Interviewer: Let's start with the two chains. The target is a CREG-like beta-barrel domain-containing protein from Pseudomonadota, and the stretch shown may be one domain of it.
Target sequence: MTPAERTALVELLAGSRWAALATARDEEPLASWVAIAADAEPGQFLLHLSHLALHTRYLLVNSRASLAFSEPDRDPGRDPQTLVRVSLTGRIVEIVRDSADYLAARARYLASLPHADVQFGLGDFYLMRFETESARFVPGFGRAHRLGIETLRDLLTHEQ
The binder is an 86-residue minibinder.
Starting binder sequence: EELSEEELLELFYPGIRDRVRVLARLFLAGEFPDREALARMYAFLMGQVEEDLREAGFDDAKQIIRDKRQRVLDEDPAIRAVFEGR

The two are predicted to dock like this:
């Protein structure tokens, strides 16, 4: 991975608060869009999901999930297959309200997504963590990197 | 695993009720600068419920929300006053 490719990955993940979420129930896939915030642990993410949403009901029976991030397709002269993108594979698990972790995670989520404050007062919302296991990073056409969580964490914590 | 239509509606009603009650409480506590801010937050939260109802197979999502909201308003005059411009 080149230094430029590392920078693109870090900027894509650090700049994103909106991602595609893939979930599944009994081989039925579902794609949806969700707000996300970076967790304190590099390479992991916080979500705040309503039990009323179909994707949350899928997660209650199958915690396996993927998050996908892409730079936006804004240049009609550019082939979208050249866009920088990354897919994360892992599990989504609840941060239980009574846990010591909850208040810190809630504060971190709200620092990134302050519009969500009202939703924390709603009884159907679950604060959750996407626990990343691996990433597939495509910095452009013809190149792909498979990253484990340790490598992803190291890339995200390195200062340049 | 799969919920009946009746079970799904039983899931949605408390969610709608919570949203109506929480927003009314925040408005009465002075947490919104004006009724337009309340209306924007209401539209946002109920828009999400509408999407969820449609995804659950309810083509009449807007009507379901109106009916469930009305039940909450009918049960609490202070809440009704918040949403009916009083």
């Amino acid at each position: 991975m080149t230094p430029a490719e590392r920078t693109a990955l870090v900027e894509l993940l650090a700049g994103s608060r909106w991602a595609a979420l893939a979930t599944a129930r009994d081989e039925e896939p579902l794609a949806s869009w969700v707000a996300i915030a970076a967790d304190a642990e590099p390479g992991q993410f916080l979500l705040h999901l309503s039990h009323l949403a179909l994707h949350t009901r899928y997660l209650l029976v199958n915690s396996r999930a993927s998050l996908a991030f892409s730079e936006p397709d804004r240049d009609p002269g550019r082939d979208p297959q050249t866009l920088v993108r990354v897919s994360l594979t892992g599990r989504i698990v609840e941060i239980v309200r009574d846990s010591a972790d909850y208040l810190a995670a809630r504060a971190r989520y709200l620092a990134s997504l302050p519009h969500a404050d009202v939703q924390f007062g709603l009884g159907d919302f679950y604060l959750m963590r996407f626990e990343t296991e691996s990433a597939r990073f495509v910095p452009g056409f013809g190149r792909a990197h498979r990253l484990g969580i340790e490598t992803l964490r190291d890339l995200l914590t390195h200062e340049q | 695993e799969e919920l009946s239509e009746e079970e799904l509606l039983e899931l949605f009603y408390p969610g709608i009720r919570d949203r109506v009650r929480v927003l009314a409480r925040l408005f009465l506590a002075g947490e919104f600068p004006d009724r337009e801010a309340l209306a924007r937050m209401y539209a946002f939260l109920m828009g999400q419920v509408e999407e969820d109802l449609r995804e659950a197979g309810f083509d009449d999502a807007k009507q379901i929300i109106r009916d469930k909201r009305q039940r909450v308003l009918d049960e609490d005059p202070a809440i009704r006053a918040v949403f009916e411009g009083r």
Where does the binder sit?

Designer: On a mostly greasy patch with charges around it. The target's Leu52, Val118, Leu122 and Phe125 supply nonpolar surface, while its Arg25, Arg57 and Asp124 bring charge. The binder's helices 1 and 2 do the touching. In helix 1, Leu11 and Phe12 pack on Leu52, Val22 packs on Leu122, Leu26 packs on Val118, and Arg19 covers Leu122 while forming a salt bridge with Asp124. In helix 2, Met41 meets Val118, Leu45 and Gln48 meet Gln119, and Asp52 rests on Leu52 and Ala53. All these structures, and every effect on binding we discuss, are computed by a prediction model, not measured at the bench. The reference is the best design so far, and substitutions are kept only when a variant is predicted to beat it.

Interviewer: First round: isoleucine in place of Arg19 and leucine in place of Met41. True or false: the pair strengthens binding to the target?

Designer: False; predicted binding gets much weaker, so the reference stays. Arg19 loses its salt bridge with the target's Asp124, and the model no longer settles on a clear placement for the binder. Isoleucine is nonpolar and cannot replace that charge pairing, a likely part of the problem. Met41, which packs on Val118, changes too, so the blame can't be divided.

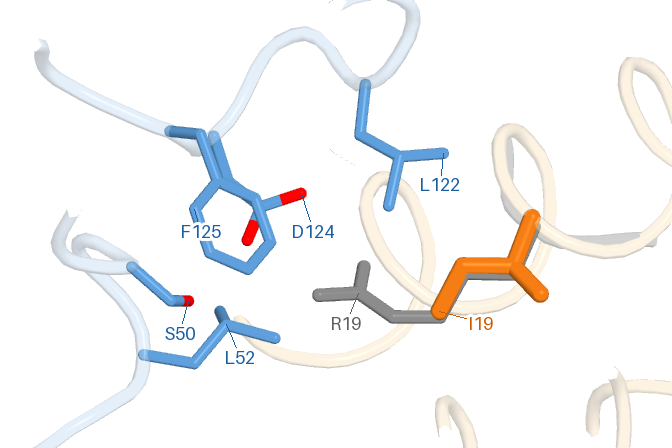
Isoleucine in place of binder Arg19, laid onto the earlier design's pose, with the old side chain gray, the new one orange, and target residues Ser50, Leu52, Leu122, Asp124 and Phe125 blue. These views use one predicted model apiece and draw its polar contacts as dashes; the text counts only contacts that most of the models share.

Interviewer: Next round: lysine in place of Leu23 and leucine in place of Ala56. Predict the direction in which they shift affinity for the target.

Designer: Downward; the modelled affinity likely drops by a large margin, and neither substitution is kept. Both old residues touch the target only lightly, Leu23 at Val118 from helix 1 and Ala56 at Arg57 from helix 2. The variant has no reliable predicted placement. A charged lysine beside nonpolar Val118 is a plausible cost, though the larger residue at 56 may matter as well.

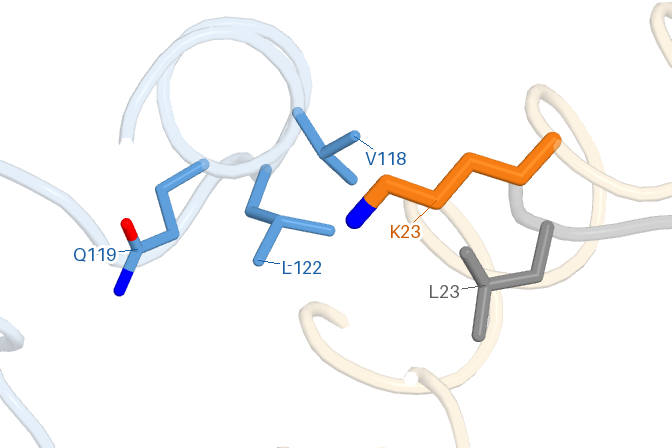
Lysine in place of binder Leu23, laid onto the earlier design's pose, near target residues Val118, Gln119 and Leu122.

Interviewer: Now tyrosine in place of Arg19, with serine in place of Leu45. Is this variant predicted to be the better binder here?

Designer: No, it is predicted much worse, and the reference holds. Arg19 gives up its salt bridge with Asp124, and Leu45 gives up its packing on Gln119. Tyrosine is large enough to cover Leu122 but carries no positive charge for Asp124, which may be why it fails to substitute. Small, polar serine could contribute too.

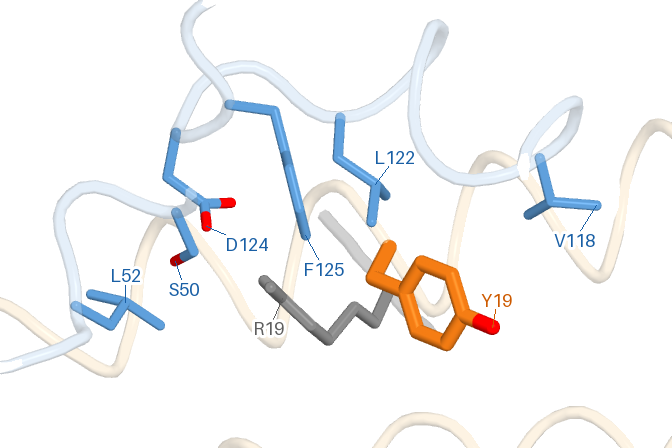
Tyrosine in place of binder Arg19, laid onto the earlier design's pose, with target residues Ser50, Leu52, Val118, Leu122, Asp124 and Phe125.

Interviewer: The same tyrosine in place of Arg19 returns, this time with methionine in place of Glu55. True or false: this strengthens binding to the target?

Designer: False; binding is predicted to get much weaker, and nothing carries forward. Glu55 sits in helix 2 against the target's Leu54, and methionine is a nonpolar replacement that might have suited a leucine. Yet the predicted complex loses its definition again. The missing charge opposite Asp124 is again a reasonable suspect, but this pairing doesn't isolate it.

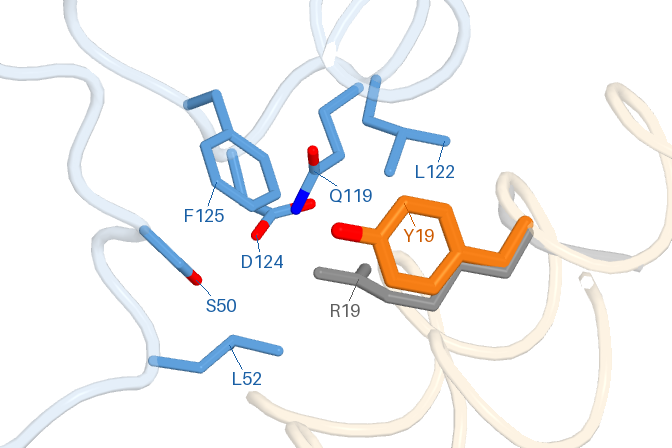
Tyrosine in place of binder Arg19, laid onto the earlier design's pose, with target residues Ser50, Leu52, Gln119, Leu122, Asp124 and Phe125.

Interviewer: Three at once: glycine in place of Arg19, lysine in place of Leu45 and methionine in place of Ala56. Which way does affinity for the target shift?

Designer: Downward; affinity likely drops a great deal in the prediction, so the reference is unchanged. Glycine has no side chain to cover Leu122 or pair with Asp124, which probably hurts. Leu45's packing on Gln119 and Ala56's light touch on Arg57 are also disturbed, and no dependable placement remains from which to separate the three.

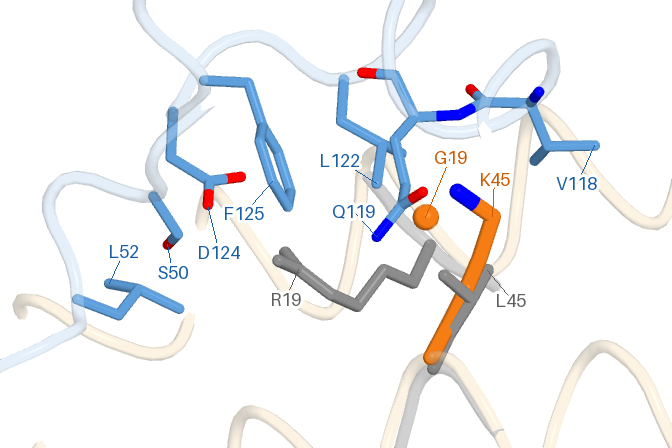
Glycine in place of binder Arg19 and lysine in place of Leu45, laid onto the earlier design's pose, with target residues Ser50, Leu52, Val118, Gln119, Leu122, Asp124 and Phe125.

Interviewer: Aspartate twice: in place of Glu1 and in place of Val22. Is this variant predicted to be the better binder?

Designer: No, predicted much worse; both are dropped. Glu1 lies in the loop before helix 1, lightly touching Arg25, and aspartate keeps its negative charge. Val22 is in helix 1, packed on Leu122. Putting a charge against that leucine is the likelier fault, by inference, since the model loses its grip on how the chains fit together.

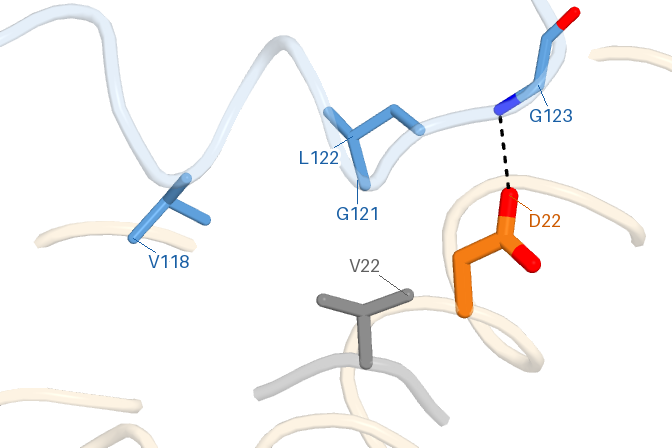
Aspartate in place of binder Val22, near target residues Val118, Gly121, Leu122 and Gly123.

Interviewer: Alanine in place of Leu26 and glutamate in place of Met41. True or false: they strengthen binding to the target?

Designer: False; predicted binding gets weaker, and the reference stands. Both old residues pack on Val118, one from each helix. Alanine at 26 has no lasting contact, glutamate at 41 keeps only a light one, and Gln48 loses its hydrogen bond to Gln119. One side chain becomes smaller and the other charged, so Val118 probably loses nonpolar cover.

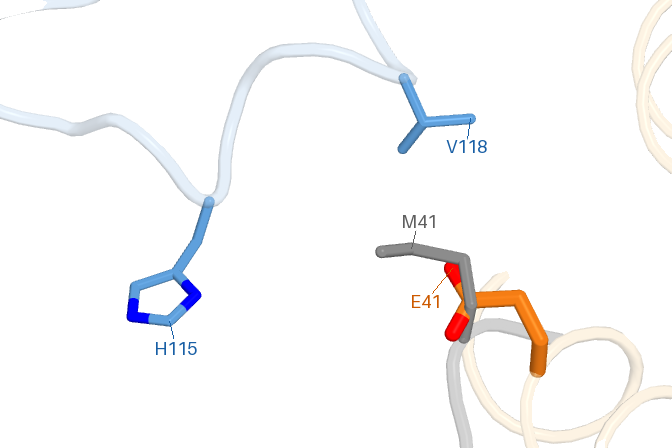
Glutamate in place of binder Met41, near target residues His115 and Val118.

Interviewer: Helix 2 again: methionine in place of Gln48, alanine in place of Glu51 and asparagine in place of Asp52. Predict the direction of the shift in affinity for the target.

Designer: Neither direction; affinity is likely unchanged in the prediction, and the reference is retained. Gln48's hydrogen bond to Gln119 gives way to a light methionine contact with Phe125. Residue 51 has no steady contact before or after, and asparagine still packs on Leu52 and Ala53. Elsewhere, Glu2 gains a salt bridge with Arg25 and Leu11 reaches His51, which may offset the lost bond.

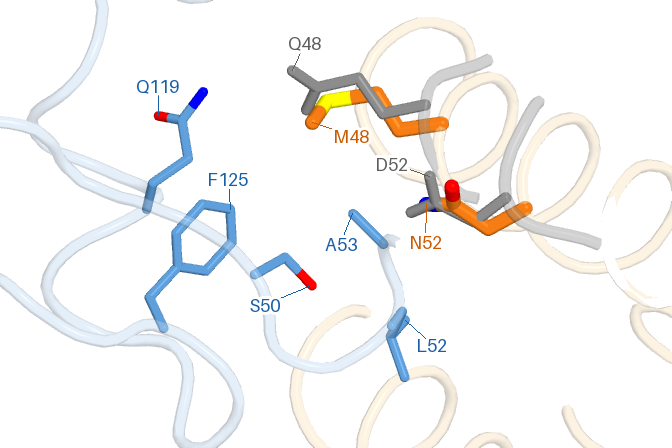
Asparagine in place of binder Asp52 and methionine in place of Gln48, with target residues Ser50, Leu52, Ala53, Gln119 and Phe125.

Interviewer: Methionine in place of Leu38, glycine in place of Gln48 and histidine in place of Asp52. Is this predicted to be the better binder here?

Designer: No, predicted comparable, so these aren't kept either. Residue 38 makes no steady contact in either version. Glycine loses the hydrogen bond to Gln119, while histidine still packs on Leu52 and Ala53. Leu26 leaves Val118 as Leu45 arrives there, and Glu55 gains a hydrogen bond to the backbone of Leu54. The gains and losses plausibly cancel.

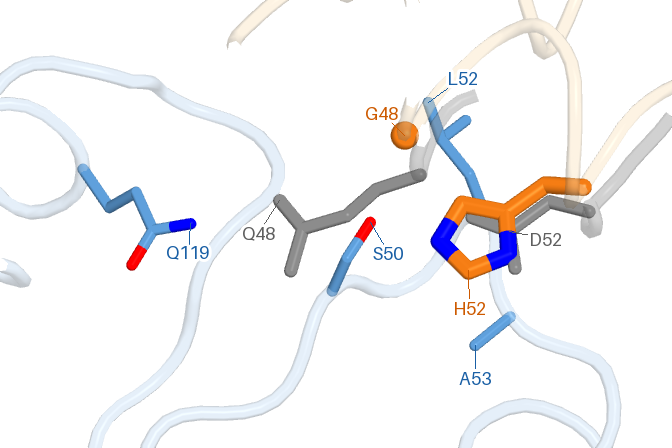
Histidine in place of binder Asp52 and glycine in place of Gln48, with target residues Ser50, Leu52, Ala53 and Gln119.

Interviewer: Isoleucine in place of Arg19, lysine in place of Leu45 and leucine in place of Glu55. True or false: the trio strengthens binding to the target?

Designer: False; binding is predicted to get much weaker, and the reference remains. The old set has a salt bridge to Asp124, packing on Gln119 and packing on Leu54. The variant yields no trustworthy arrangement. Moving the positive charge from 19 to 45 probably doesn't compensate, since Leu45 faces uncharged Gln119, but three changes together leave this uncertain.

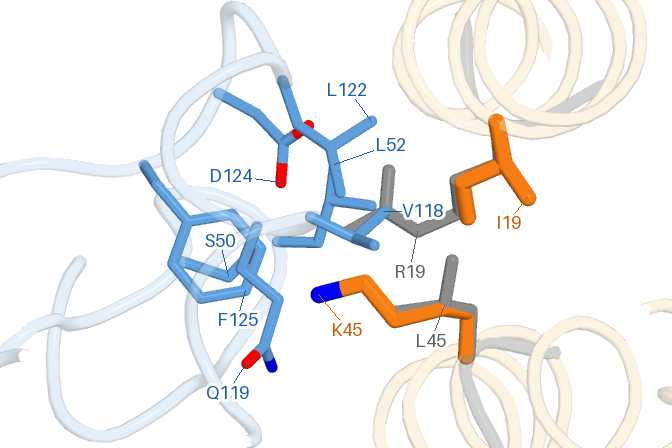
Isoleucine in place of binder Arg19 and lysine in place of Leu45, laid onto the earlier design's pose, with target residues Ser50, Leu52, Val118, Gln119, Leu122, Asp124 and Phe125.

Interviewer: Tyrosine in place of Glu1, leucine in place of Phe44 and asparagine in place of Leu45. Which direction for affinity?

Designer: Downward; the expected affinity falls sharply, and none of the three is adopted. Glu1 touches Arg25 lightly, Phe44 touches Gln119 lightly, and Leu45 packs on Gln119 more fully. Polar asparagine likely gives up some of Leu45's nonpolar packing, but the binder's placement becomes unclear, and the other two changes may share the cost.

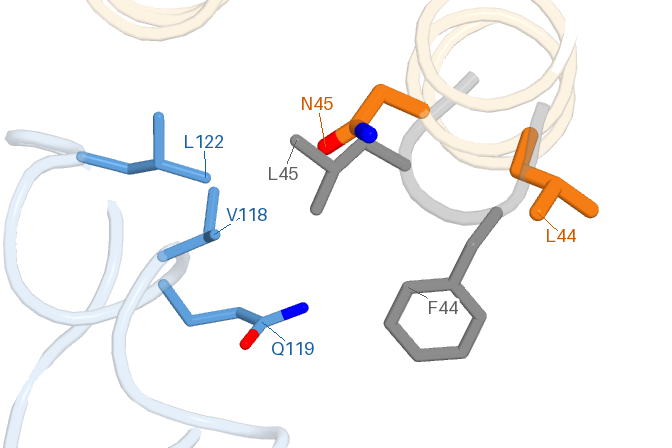
Asparagine in place of binder Leu45 and leucine in place of Phe44, near target residues Val118, Gln119 and Leu122.

Interviewer: Isoleucine in place of Phe12, serine in place of Asp18 and tryptophan in place of Glu55. Is the variant predicted to be the better binder?

Designer: No, predicted much worse, and the reference carries on. Phe12 packs on Leu52, and Glu55 on Leu54. Asp18 is two-sided: it hydrogen-bonds to the backbone of Gly123 but sits close to the like charge of Asp124. Serine removes that repulsion, yet the variant still has no convincing placement. Isoleucine's smaller, non-aromatic side chain may cover Leu52 less well.

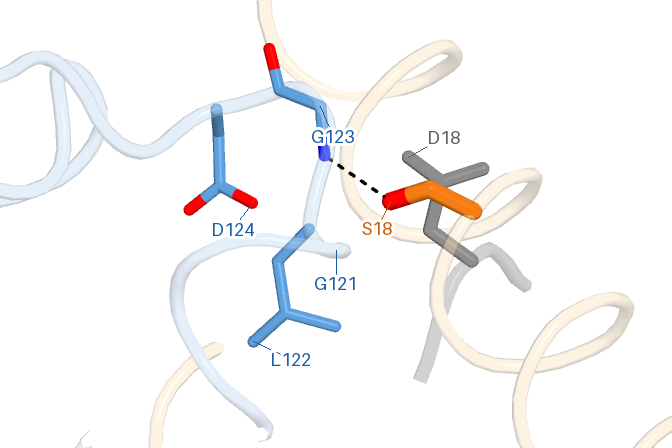
Serine in place of binder Asp18, near target residues Gly121, Leu122, Gly123 and Asp124.

Interviewer: Tyrosine in place of Asp52 and tyrosine in place of Phe83. True or false: these strengthen binding to the target?

Designer: True; predicted binding improves, and both become part of the new reference. In helix 2, Asp52 packs on Leu52 and Ala53; Tyr52 keeps both and adds Ser50. A larger aromatic surface in place of a charged side chain plausibly suits this spot. Residue 83, in helix 4, has no steady target contact before or after, so its share is unknown.

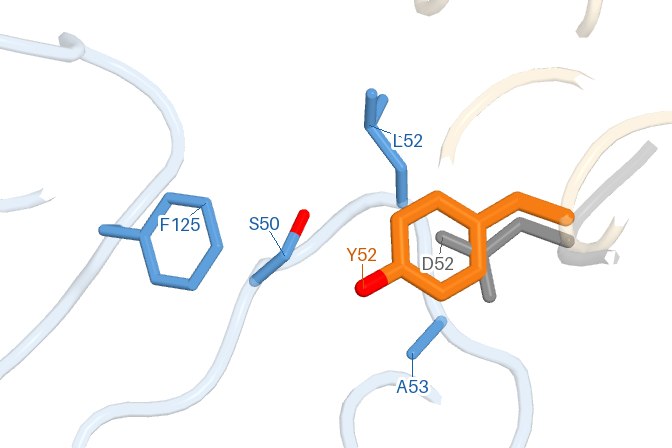
Tyrosine in place of binder Asp52, with target residues Ser50, Leu52, Ala53 and Phe125.

Interviewer: Against that new reference: isoleucine in place of Leu8, glutamate in place of Leu23 and tyrosine in place of Met41. Predict the direction.

Designer: Downward; modelled affinity likely drops by a wide margin, so the reference keeps its leucines and methionine. Tyr41 still packs on Val118 and adds a hydrogen bond to the backbone of His115. Ile8 keeps a light touch on Arg57, but Glu23 loses the one on Val118, and Val22 comes off Leu122. Charge at 23 may disturb this greasy area, though the contacts don't fully explain so large a fall.

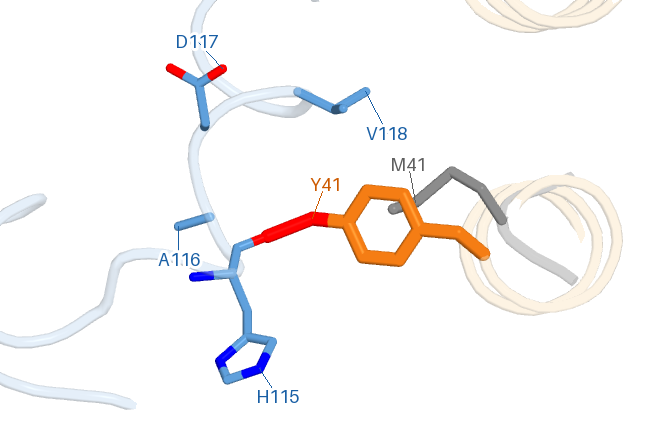
Tyrosine in place of binder Met41, near target residues His115, Ala116, Asp117 and Val118.

Interviewer: Alanine in place of Leu11, leucine in place of Arg19 and tryptophan in place of Tyr52. Is this variant predicted to be the better binder here?

Designer: No, predicted much worse; Tyr52 and its neighbors stay. Leu11 packs on Leu52, Arg19 serves Leu122 and Asp124, and Tyr52 covers Ser50, Leu52 and Ala53. The prediction offers no firm placement for the variant. Leucine's lack of charge opposite Asp124 is a likely contributor. Tryptophan is never separated from the other two, so its own effect stays open.

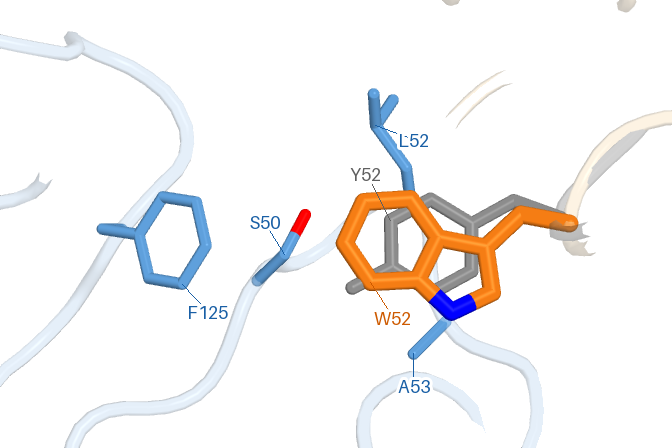
Tryptophan in place of binder Tyr52, laid onto the earlier design's pose, with target residues Ser50, Leu52, Ala53 and Phe125.

Interviewer: Glutamate in place of Arg19 and isoleucine in place of Leu26. True or false: they strengthen binding to the target?

Designer: False; predicted binding gets much weaker, and the reference is untouched. At 19 a positive charge becomes negative, facing the target's Asp124. Repulsion in place of a salt bridge is the natural inference. Leu26, which packs on Val118, changes only in shape, but it can't be ruled out, and the complex has no well-defined form.

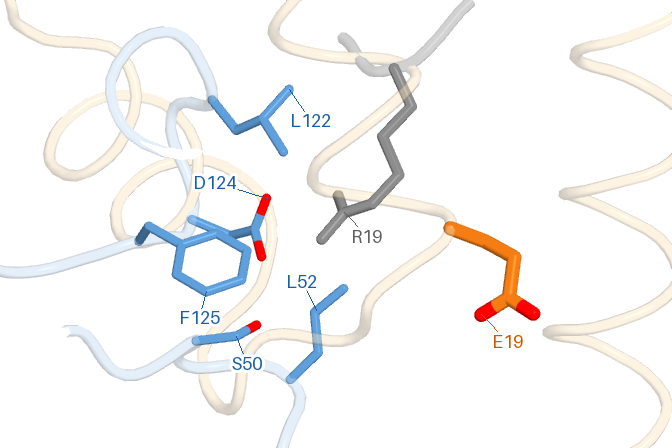
Glutamate in place of binder Arg19, laid onto the earlier design's pose, with target residues Ser50, Leu52, Leu122, Asp124 and Phe125.

Interviewer: Arginine in place of Pro14, glutamate in place of Arg25 and serine in place of Ala56. Which way does affinity for the target move?

Designer: Upward; affinity likely rises in the prediction, and all three join the reference. Residues 14 and 25 in helix 1 make no steady contact before or after. In helix 2, Ala56 only grazes Arg57, whereas Ser56 hydrogen-bonds to it. Leu8 now packs on Arg57, Leu11 also reaches His51, and Asp18 packs on Leu122, while Gln48 loses its bond to Gln119. Serine's polar group plausibly helps, but the three aren't tested apart.

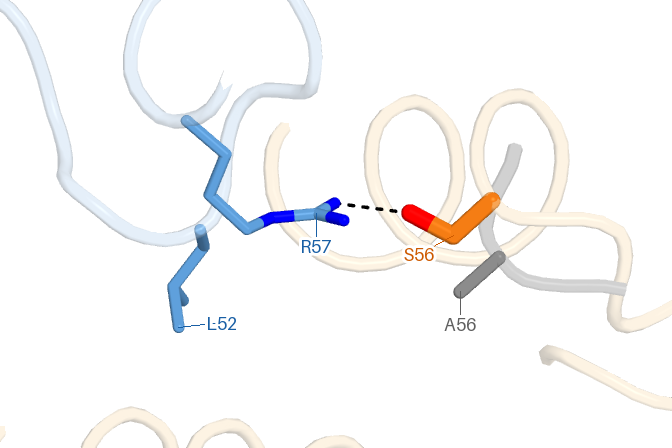
Serine in place of binder Ala56, near target residues Leu52 and Arg57.

Interviewer: Isoleucine in place of Leu8, phenylalanine in place of Leu11 and phenylalanine in place of Leu45. Is this predicted to be the better binder?

Designer: No, predicted worse, and the reference keeps all three leucines. Phe45 gains Val118 while holding Gln119. Against that, Ile8 has only a light touch on Arg57, Phe11 keeps His51 but loses Leu52, and Asp18 comes off Leu122. The extra aromatic bulk probably doesn't repay the packing lost elsewhere.

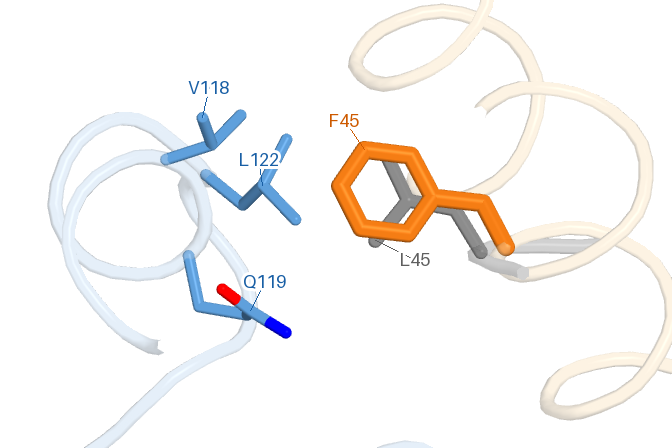
Phenylalanine in place of binder Leu45, near target residues Val118, Gln119 and Leu122.

Interviewer: Which design finishes on top?

Designer: The reference from the round with Ser56. It carries Arg14, Glu25, Tyr52, Ser56 and Tyr83, and is predicted to bind far better than the starting design.
Final binder sequence: EELSEEELLELFYRGIRDRVRVLAELFLAGEFPDREALARMYAFLMGQVEEYLRESGFDDAKQIIRDKRQRVLDEDPAIRAVYEGR

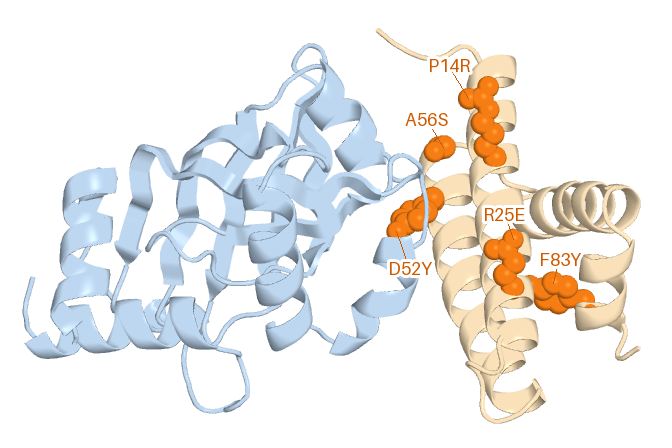
The whole final complex, with the target pale blue, the binder pale orange, and the side chains that differ from the start shown as orange spheres.

Interviewer: So what does this target want from a binder?

Designer: The predictions favor a positive charge at binder position 19, where arginine covers Leu122 and pairs with Asp124. Isoleucine, tyrosine, glycine, leucine and glutamate all appear there in much weaker variants, though always with company. They also favor nonpolar side chains around Leu52, Val118 and Leu122: leucine at 11 and 45, phenylalanine at 12, valine at 22 and methionine at 41. Charge at 22, 23 or 41 appears only in weaker variants. Extra size is no sure gain, as the round with phenylalanine at 11 and 45 suggests.

Position 52 is more forgiving: asparagine and histidine come out level with aspartate, and tyrosine, covering Ser50, Leu52 and Ala53, belongs to an improved design. At 56, small, polar serine can bond to Arg57, while leucine and methionine appear only in failing combinations. The hydrogen bond from Gln48 looks dispensable, since the best design lacks it. What to avoid, then, is losing the charge opposite Asp124 or placing charge against the greasy patch. Most of these substitutions travel together, so single changes would be the way to firm up each lesson.